A nanobody against a cupin domain protein from Halobacteriales

The target is a cupin domain-containing protein from Halobacteriales: MERTRLDFDRYFEVVMETEEAQVAEMTVGPGEHVGGPDNYHADSDQWLFVVSGTGVVTVDGEEERVETGDLLRIDSGERHGIENGGEAPLQTLNLYTPPR

The starting design is a nanobody of 125 residues: EVQLVESGGGLVQPGGSLRLSCAASGFTLSDYGMSWVRQAPGKGLEWIGNILLAGILNYNPSLKSLVTISRDNSKNTLYLQMNSLRAEDTATYYCARENSFGIVSPYGIDGLDYWGQGTTVTVSS

Co-folded model of the target and the binder:
């Protein structure tokens, strides 16, 4: 068993990894954004779970509003970005299968 | 080739208004965060505001009442509307594209990867 506590003290941090999966925490602060039309994972699916906050995730030009408790799967090759127009941090847990 | 060309600068009287344009080429404007930045003569760069992919707007709090950012995706053009202009608003105004490889934060210039040449606004009686 491996255990860690997510502290969201950085924009992005890999917190666990095996040969099959990589788990990372990510924080998008108020008014911040990451990604865009050139951002994709060629060989990995990304499961994105919203731990806290709100935002907009754009996948291949389609926008999805997200909030605490939402789970998204972004398939390999899908181009995506994340924006936070709120006043609180958007804190997410991300699983990449296989690892990026 | 990514290019950004600002226009619409010039001489304006105090209390006047001006709309600046930034024509983008080599990329789709709405796919990136876009910022306006200015530099007064002899001063440092001052971030004005941005518009994000989904249309989220962030403004420098000290300028928020004076400026409005918008875009026209059909013309691939970013705009800065400025009202109630003052002498201290005399500056060169730049548009800049926000990068997409890391986190980009408002209120600073660290995440800006492509810049226009700027357009000069002079507020003078």
């Amino acid at each position: 068993m491996e255990r860690t506590r997510l502290d969201f003290d950085r924009y992005f941090e890999v917190v666990m990894e095996t040969e099959e999966a990589q788990v990372a925490e990510m924080t998008v602060g108020p008014g911040e954004h990451v990604g865009g039309p050139d951002n994709y994972h060629a060989d990995s699916d990304q499961w994105l779970f919203v731990v806290s906050g709100t935002g907009v995730v754009t996948v291949d030009g389609e926008e999805e509003r997200v909030e605490t408790g939402d789970l998204l799967r972004i398939d390999s090759g899908e181009r995506h970005g994340i924006e936070n127009g709120g006043e609180a941090p958007l804190q997410t847990l991300n699983l990449y299968t296989p690892p990026r | 080739e990514v290019q950004l060309v600002e226009s619409g600068g010039g001489l304006v009287q105090p209390g006047g208004s001006l709309r600046l344009s930034c024509a983008a080429s080599g990329f789709t404007l709405s796919d990136y965060g876009m910022s306006w930045v200015r530099q007064a003569p002899g001063k440092g760069l001052e971030w004005i505001g941005n518009i994000l992919l989904a249309g989220i707007l962030n403004y420098n709090p000290s300028l928020k009442s004076l400026v409005t950012i918008s875009r026209d995706n059909s013309k691939n053009t970013l705009y800065l509307q400025m009202n109630s202009l003052r002498a201290e608003d005399t500056a060169t105004y730049y548009c800049a594209r926000e990068n997409s490889f890391g986190i980009v934060s408002p209120y600073g210039i660290d995440g800006l990867d492509y810049w226009g040449q700027g357009t000069t606004v002079t507020v003078s009686s």

All structures and binding outcomes here are computed, and none has been measured. Residues are numbered sequentially along each chain, without an antibody numbering scheme.

The nanobody sits across target strands and the loop containing G35 to D38. In CDR1, D31 and Y32 rest on target P37, and Y32 hydrogen-bonds to target D38. In CDR2, L52, L53, A54 and I56 gather around target E83, while N58 bonds to the backbone of target G31. In CDR3, E98 and V104 hydrogen-bond to target H33, and I103, S105 and P106 lie against target E32. Each variant is made from, and compared with, the parent sequence, meaning the best design so far.

1. D31->E lengthens an acidic CDR1 residue that rests on target P37. With this mutation, the binder is predicted to grip the target better, and the variant becomes the parent sequence. E31 touches the same proline. Its extra methylene may fit the ring more comfortably, but no new contact explains the gain.

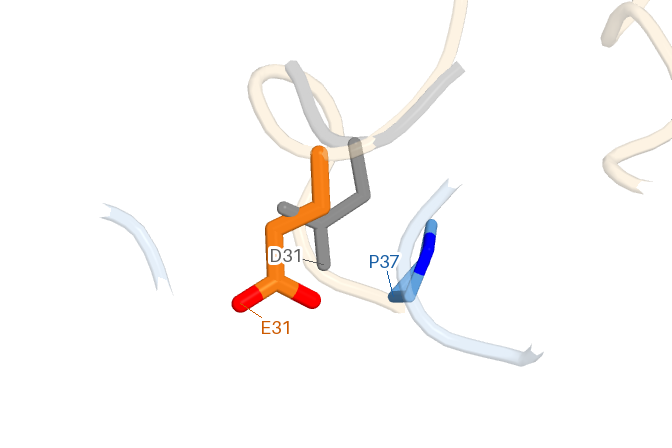
D31->E beside target P37, with the old side chain gray, the new one orange and the target blue. Throughout, dashed lines are the polar contacts of just the one model drawn; the text counts only contacts that most of the models share.

2. V104->I enlarges a CDR3 residue that lies against target H33 and pairs with it backbone to backbone. The computed affinity falls. The variant has no reliable placement on the target, which suggests little room here for another carbon.

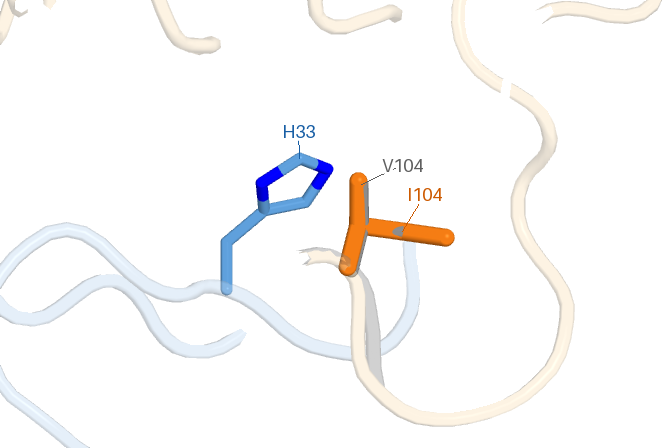
V104->I beside target H33.

3. Y32->H/I56->V alters the CDR1 tyrosine touching target P37 and D38, and the CDR2 isoleucine touching target G85. The sequence containing both is predicted to bind far more loosely, and its position is uncertain. Both side chains are shorter and may fall short of their partners, though their effects cannot be separated.

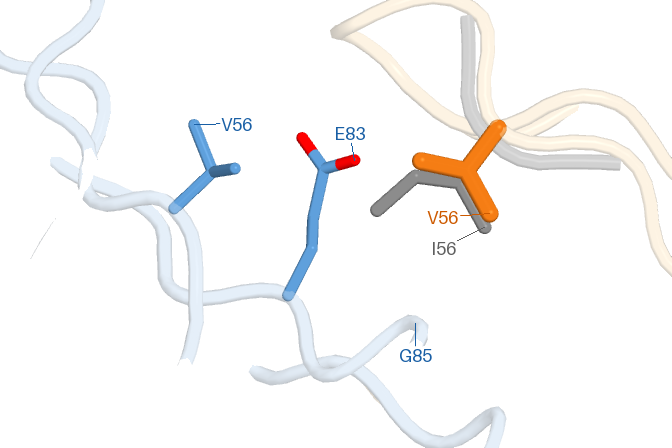
I56->V, overlaid on the parent's pose, with target V56, E83 and G85.

4. L53->Y/S105->H replaces a CDR2 leucine lying on target E83 and a CDR3 serine bonded to target E32. With this pair, the modelled grip is about the same, and the parent sequence stays. Y53 keeps the leucine's contacts, touches target G81 and bonds to the backbone of target I82, while H105 takes over the serine's role. Binder S100 and G102 gain backbone bonds to target G36 and G35, but packing on target P37 by E31 and on target V28 by I103 is lost. The gains and losses may cancel.

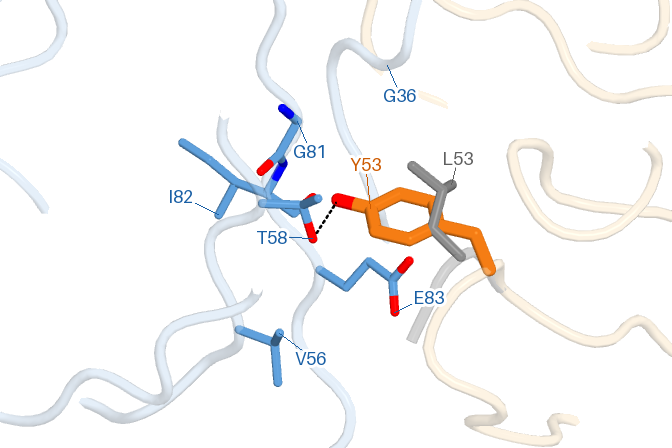
L53->Y among target residues including G81, I82 and E83.

5. L53->F/S100->A changes the same leucine at target E83, along with a CDR3 serine that touches target G36 and hydrogen-bonds to target D38. Predicted affinity falls, and no dependable pose emerges. Since position 53 accepts a ring in variant 4, the missing serine hydroxyl is the likelier cause, although phenylalanine may contribute.

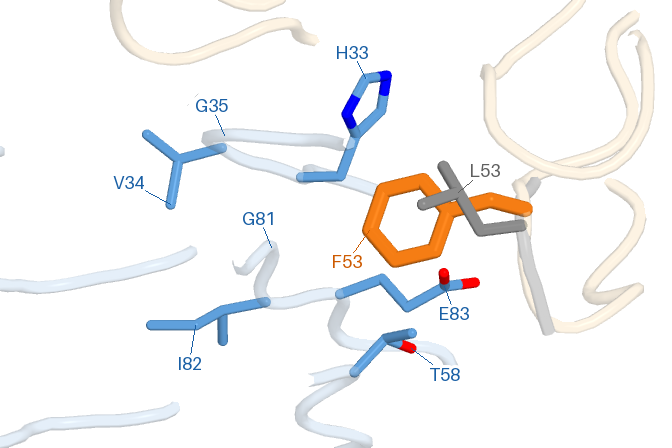
L53->F near target G81, I82 and E83.

6. L52->W/G102->K replaces a CDR2 leucine set against target H33 and E83, and a CDR3 glycine that grazes target Y11 and H33 to G35. This sequence is expected to bind much more loosely. Its contacts cannot be assigned, but either large side chain could crowd the area around target H33.

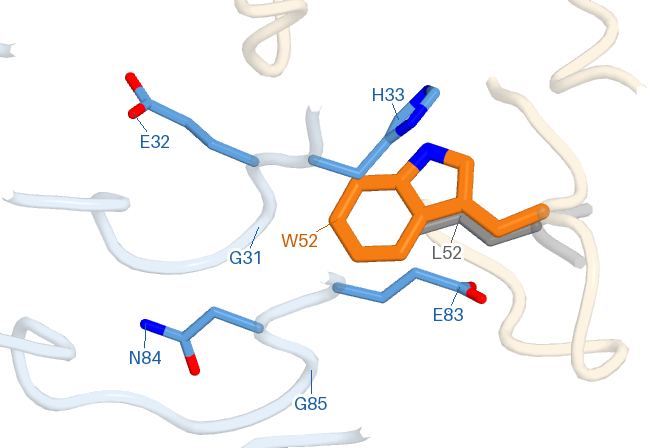
L52->W with target G31 to H33 and E83 to G85.

7. E31->S/G102->D shortens the residue on target P37 and puts an acid in place of that same glycine. The predicted grip is about the same, and neither mutation is kept. S31 still meets the proline, D102 makes only glancing contact, and binder I103 gains packing on target V34. Both positions appear to allow some variety.

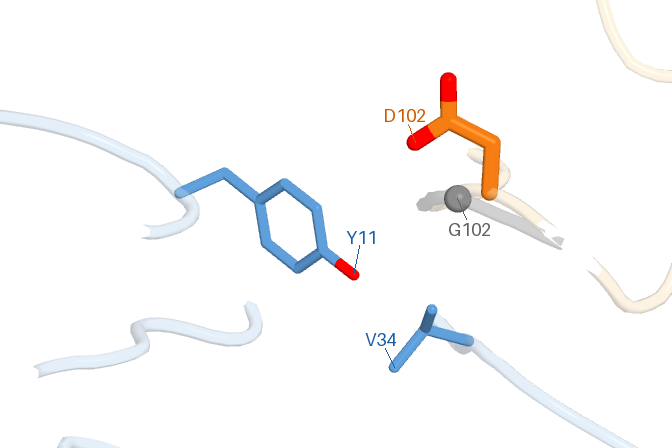
G102->D near target Y11 and V34.

8. S100->G/S105->L replaces the CDR3 serines that hydrogen-bond to target D38 and E32, respectively. Computed affinity falls steeply, leaving no well-defined complex. Hydroxyls are good partners for carboxylates, and neither replacement offers a side-chain donor, so either loss could matter.

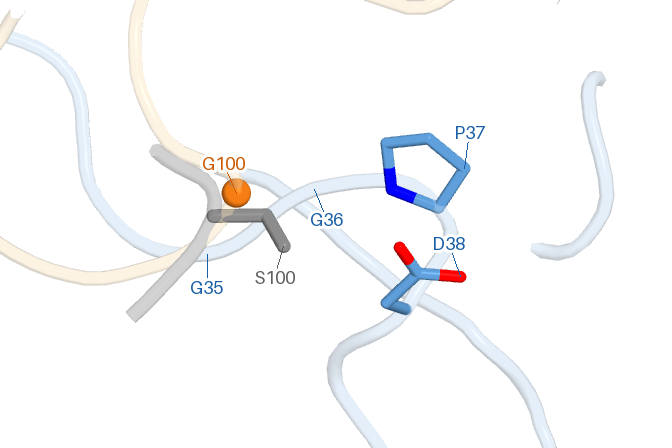
S100->G beside target G35 to D38.

9. S100->I changes only the serine at target G36 and D38. The resulting sequence is predicted to bind far more loosely, with no settled orientation. This isolates position 100 as sensitive, probably because a branched hydrocarbon both crowds the target loop and leaves its aspartate short of a partner.

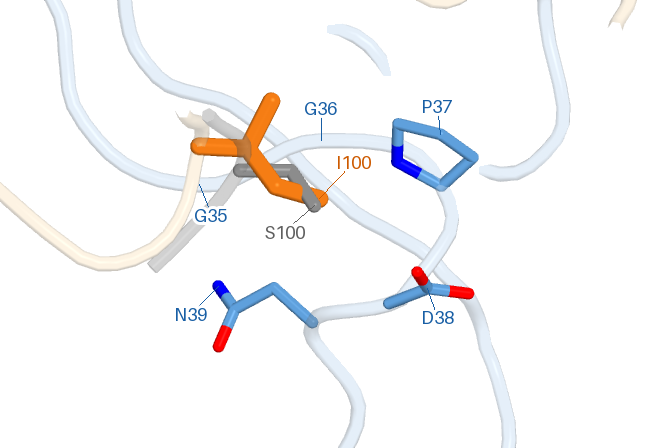
S100->I beside target G35 to N39.

10. Y32->P/I103->V replaces the tyrosine at target P37 and D38 and trims a CDR3 isoleucine touching target Y11, V28 and E32. With these mutations, the modelled grip is far worse and the pose unreliable. Proline lacks the aromatic ring and hydroxyl and may distort CDR1, while valine offers less packing surface. Either could be responsible.

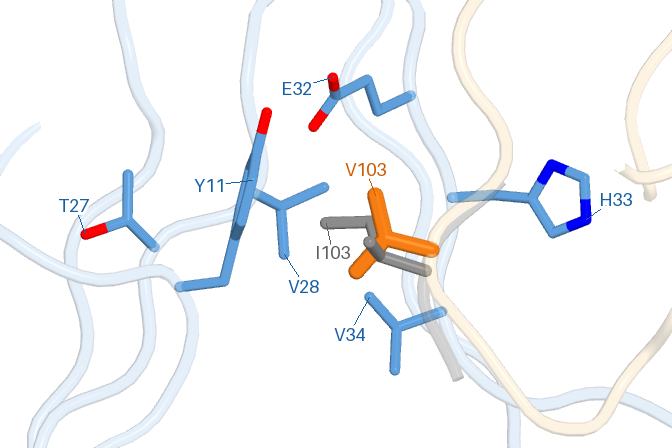
I103->V among target residues including Y11, V28 and E32.

11. N58->D turns an amide into an acid at a CDR2 position that, in the parent sequence, only brushes target G31. Predicted affinity drops sharply, and the binder cannot be placed with confidence. So light a contact hardly explains this. Aspartate may be repelled by the acidic target, and it cannot donate a hydrogen bond to a backbone carbonyl as asparagine can.

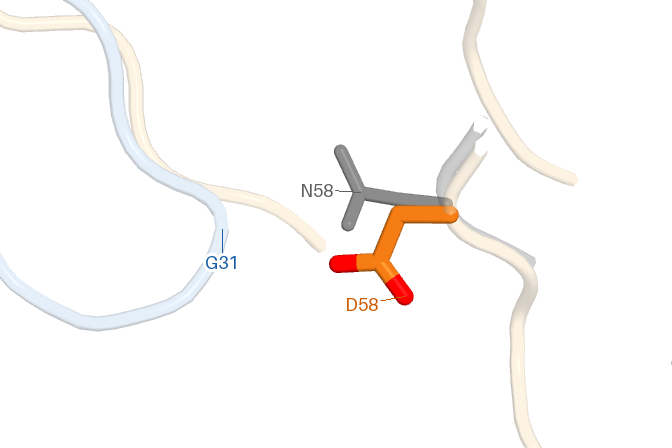
N58->D beside target G31.

12. E31->F/L52->Q changes the glutamate on target P37 and the leucine against target H33 and E83. The sequence containing them is computed to bind more loosely, in no clear arrangement. Position 31 has accepted several side chains, so suspicion falls on the loss of leucine's nonpolar packing, though the phenylalanine may also be at fault.

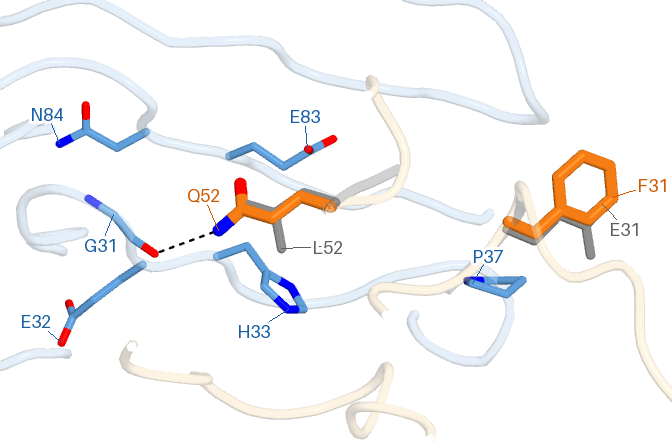
E31->F/L52->Q with target residues including H33, P37 and E83.

13. L53->S/A54->S alters two CDR2 residues whose backbones bond to target E83. The leucine also leans on that glutamate, and the alanine on target V56. With two serines, the binder is predicted to grip far better, and this becomes the parent sequence. Both backbone bonds persist, and S54 adds a side-chain bond to target E83 while still touching target V56. Binder S100 and G102 gain backbone bonds to target G36 and G35, while I103 leaves target V28. Small polar residues plausibly suit the carboxylate and let CDR3 settle, but neither serine can be credited alone.

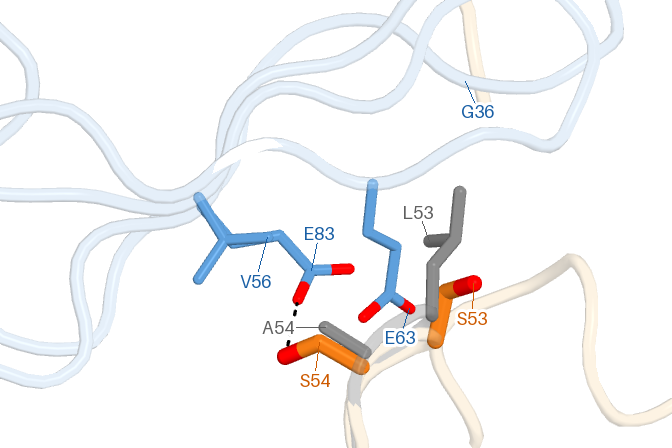
L53->S/A54->S with target G36, V56, E63 and E83.

14. L52->R/V104->H changes two residues that lie against target H33, the leucine also touching target E83. Expected affinity falls a long way, and no trustworthy pose remains. Although arginine could in principle pair with the glutamate, larger polar groups seem to fit poorly at one or both positions.

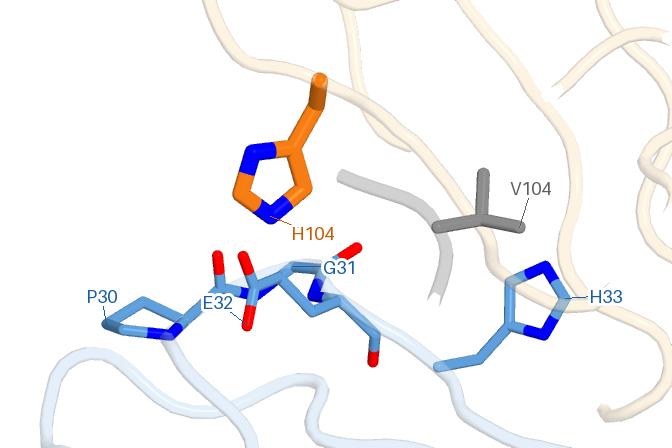
V104->H, overlaid on the parent's pose, with target P30 to H33.

15. V104->S makes the valine on target H33 smaller and polar. This sequence is predicted to bind far more loosely, and its interface is undefined. Serine has the same backbone groups, so the valine side chain probably matters, both for packing and for favoring the extended shape that strand pairing needs.

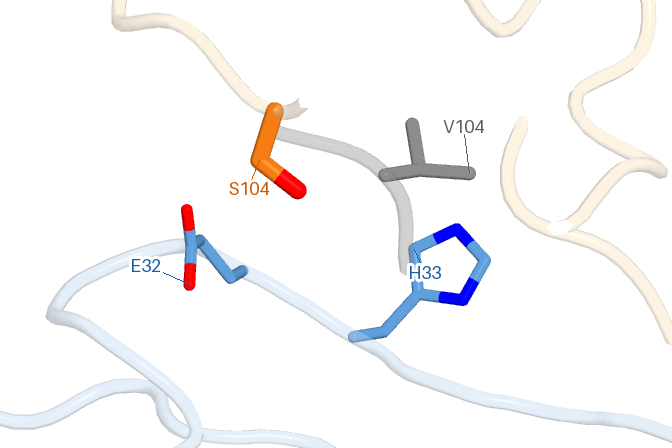
V104->S, overlaid on the parent's pose, with target E32 and H33.

16. F101->Y adds a hydroxyl to the CDR3 ring resting on target D38. With it, the computed grip is about the same, and the parent sequence is retained. Y101 no longer rests on the aspartate and only skims target G35 and N39, suggesting that the ring's packing contributes little.

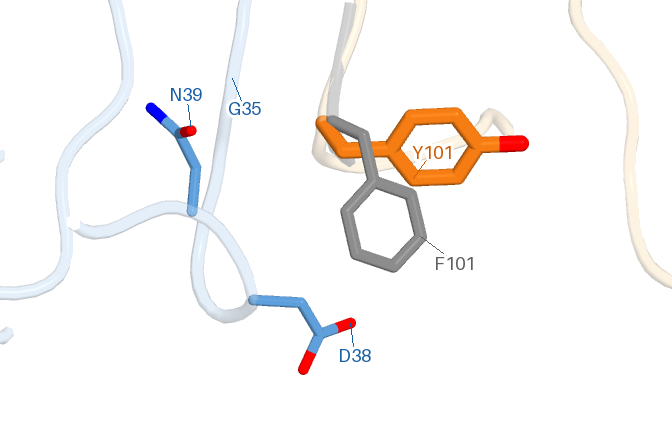
F101->Y near target G35, D38 and N39.

17. Y32->R/S100->T changes both residues that hydrogen-bond to target D38. The tyrosine also covers target P37, and the serine pairs with the backbone of target G36. Modelled affinity falls heavily, with no convincing placement. Threonine keeps a hydroxyl, but its methyl may crowd the loop, and arginine may be a poor substitute for the ring.

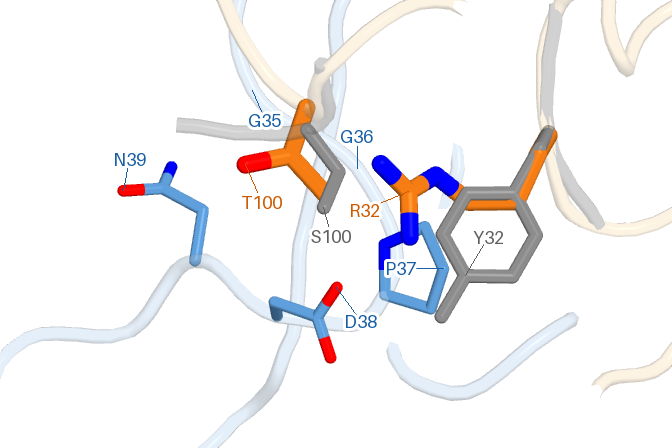
Y32->R/S100->T, overlaid on the parent's pose, with target G35 to N39.

18. F101->I/G108->S replaces the ring on target D38 and a CDR3 glycine with no lasting target contact. The sequence containing both is predicted to bind more tightly and becomes the parent sequence. I101 still touches target D38 and adds a backbone bond to target G35, while S108 gains no regular partner. Isoleucine may let the backbones approach, although S108 could help by shaping CDR3.

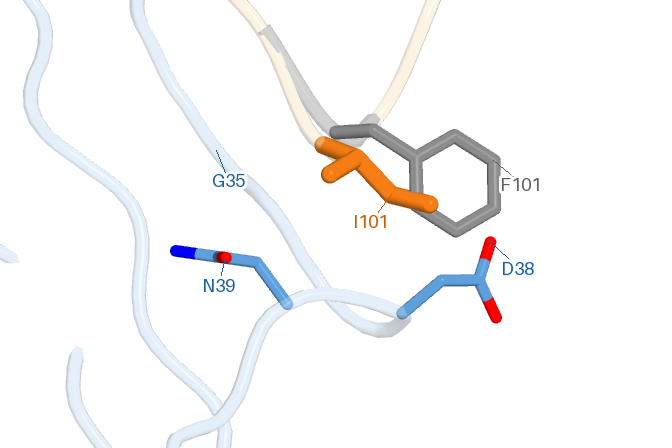
F101->I near target G35, D38 and N39.

19. S100->H/V104->Y puts rings in place of the serine bonded to target G36 and D38 and the valine paired with target H33. With these mutations, the predicted grip is far worse and the binding geometry unresolved. Bulk at either site probably obstructs backbone pairing, in keeping with the earlier substitutions there.

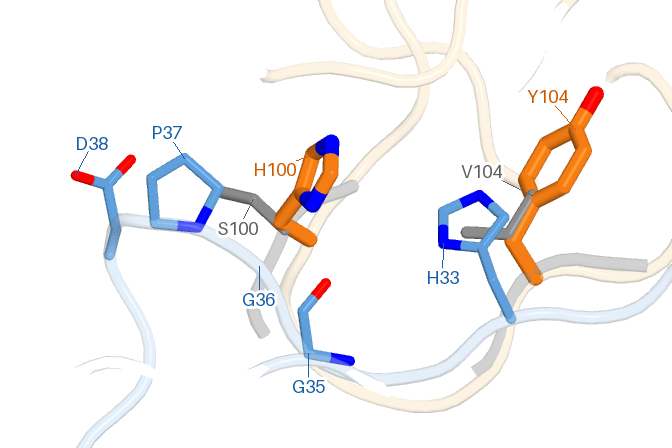
S100->H/V104->Y with target H33 and G35 to D38.

The best design is variant 18, which carries D31->E/L53->S/A54->S/F101->I/G108->S. It has a confidently modelled interface and is predicted to bind far better than the starting design.

Its sequence is: EVQLVESGGGLVQPGGSLRLSCAASGFTLSEYGMSWVRQAPGKGLEWIGNILSSGILNYNPSLKSLVTISRDNSKNTLYLQMNSLRAEDTATYYCARENSIGIVSPYSIDGLDYWGQGTTVTVSS

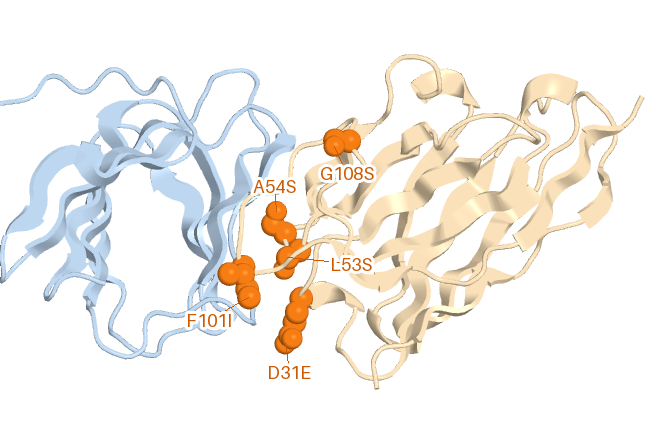
The whole final complex, with the target pale blue, the binder pale orange and side chains that differ from the start as orange spheres.

Against this target, the predictions favor a CDR3 that lays its backbone along target H33, G35 and G36, together with neutral hydrogen-bond donors facing the target's acids. Binder Y32 and S100 serve target D38, S105 serves target E32, and the small polar pair S53 and S54 suits target E83. Moderate nonpolar side chains supply the packing: L52 and V104 on target H33, I103 on target Y11 and V34, and I101, tested only with S108, on target D38.

Single mutations give the clearest case for keeping binder N58, S100 and V104, and for glutamate over aspartate at 31. The case for Y32 and L52 rests on paired changes, while binder positions 31, 53, 101 and 102 allow more variety. The predictions argue against an acid at 58, added bulk or a lost hydroxyl at 100, and a larger or more polar side chain at 104.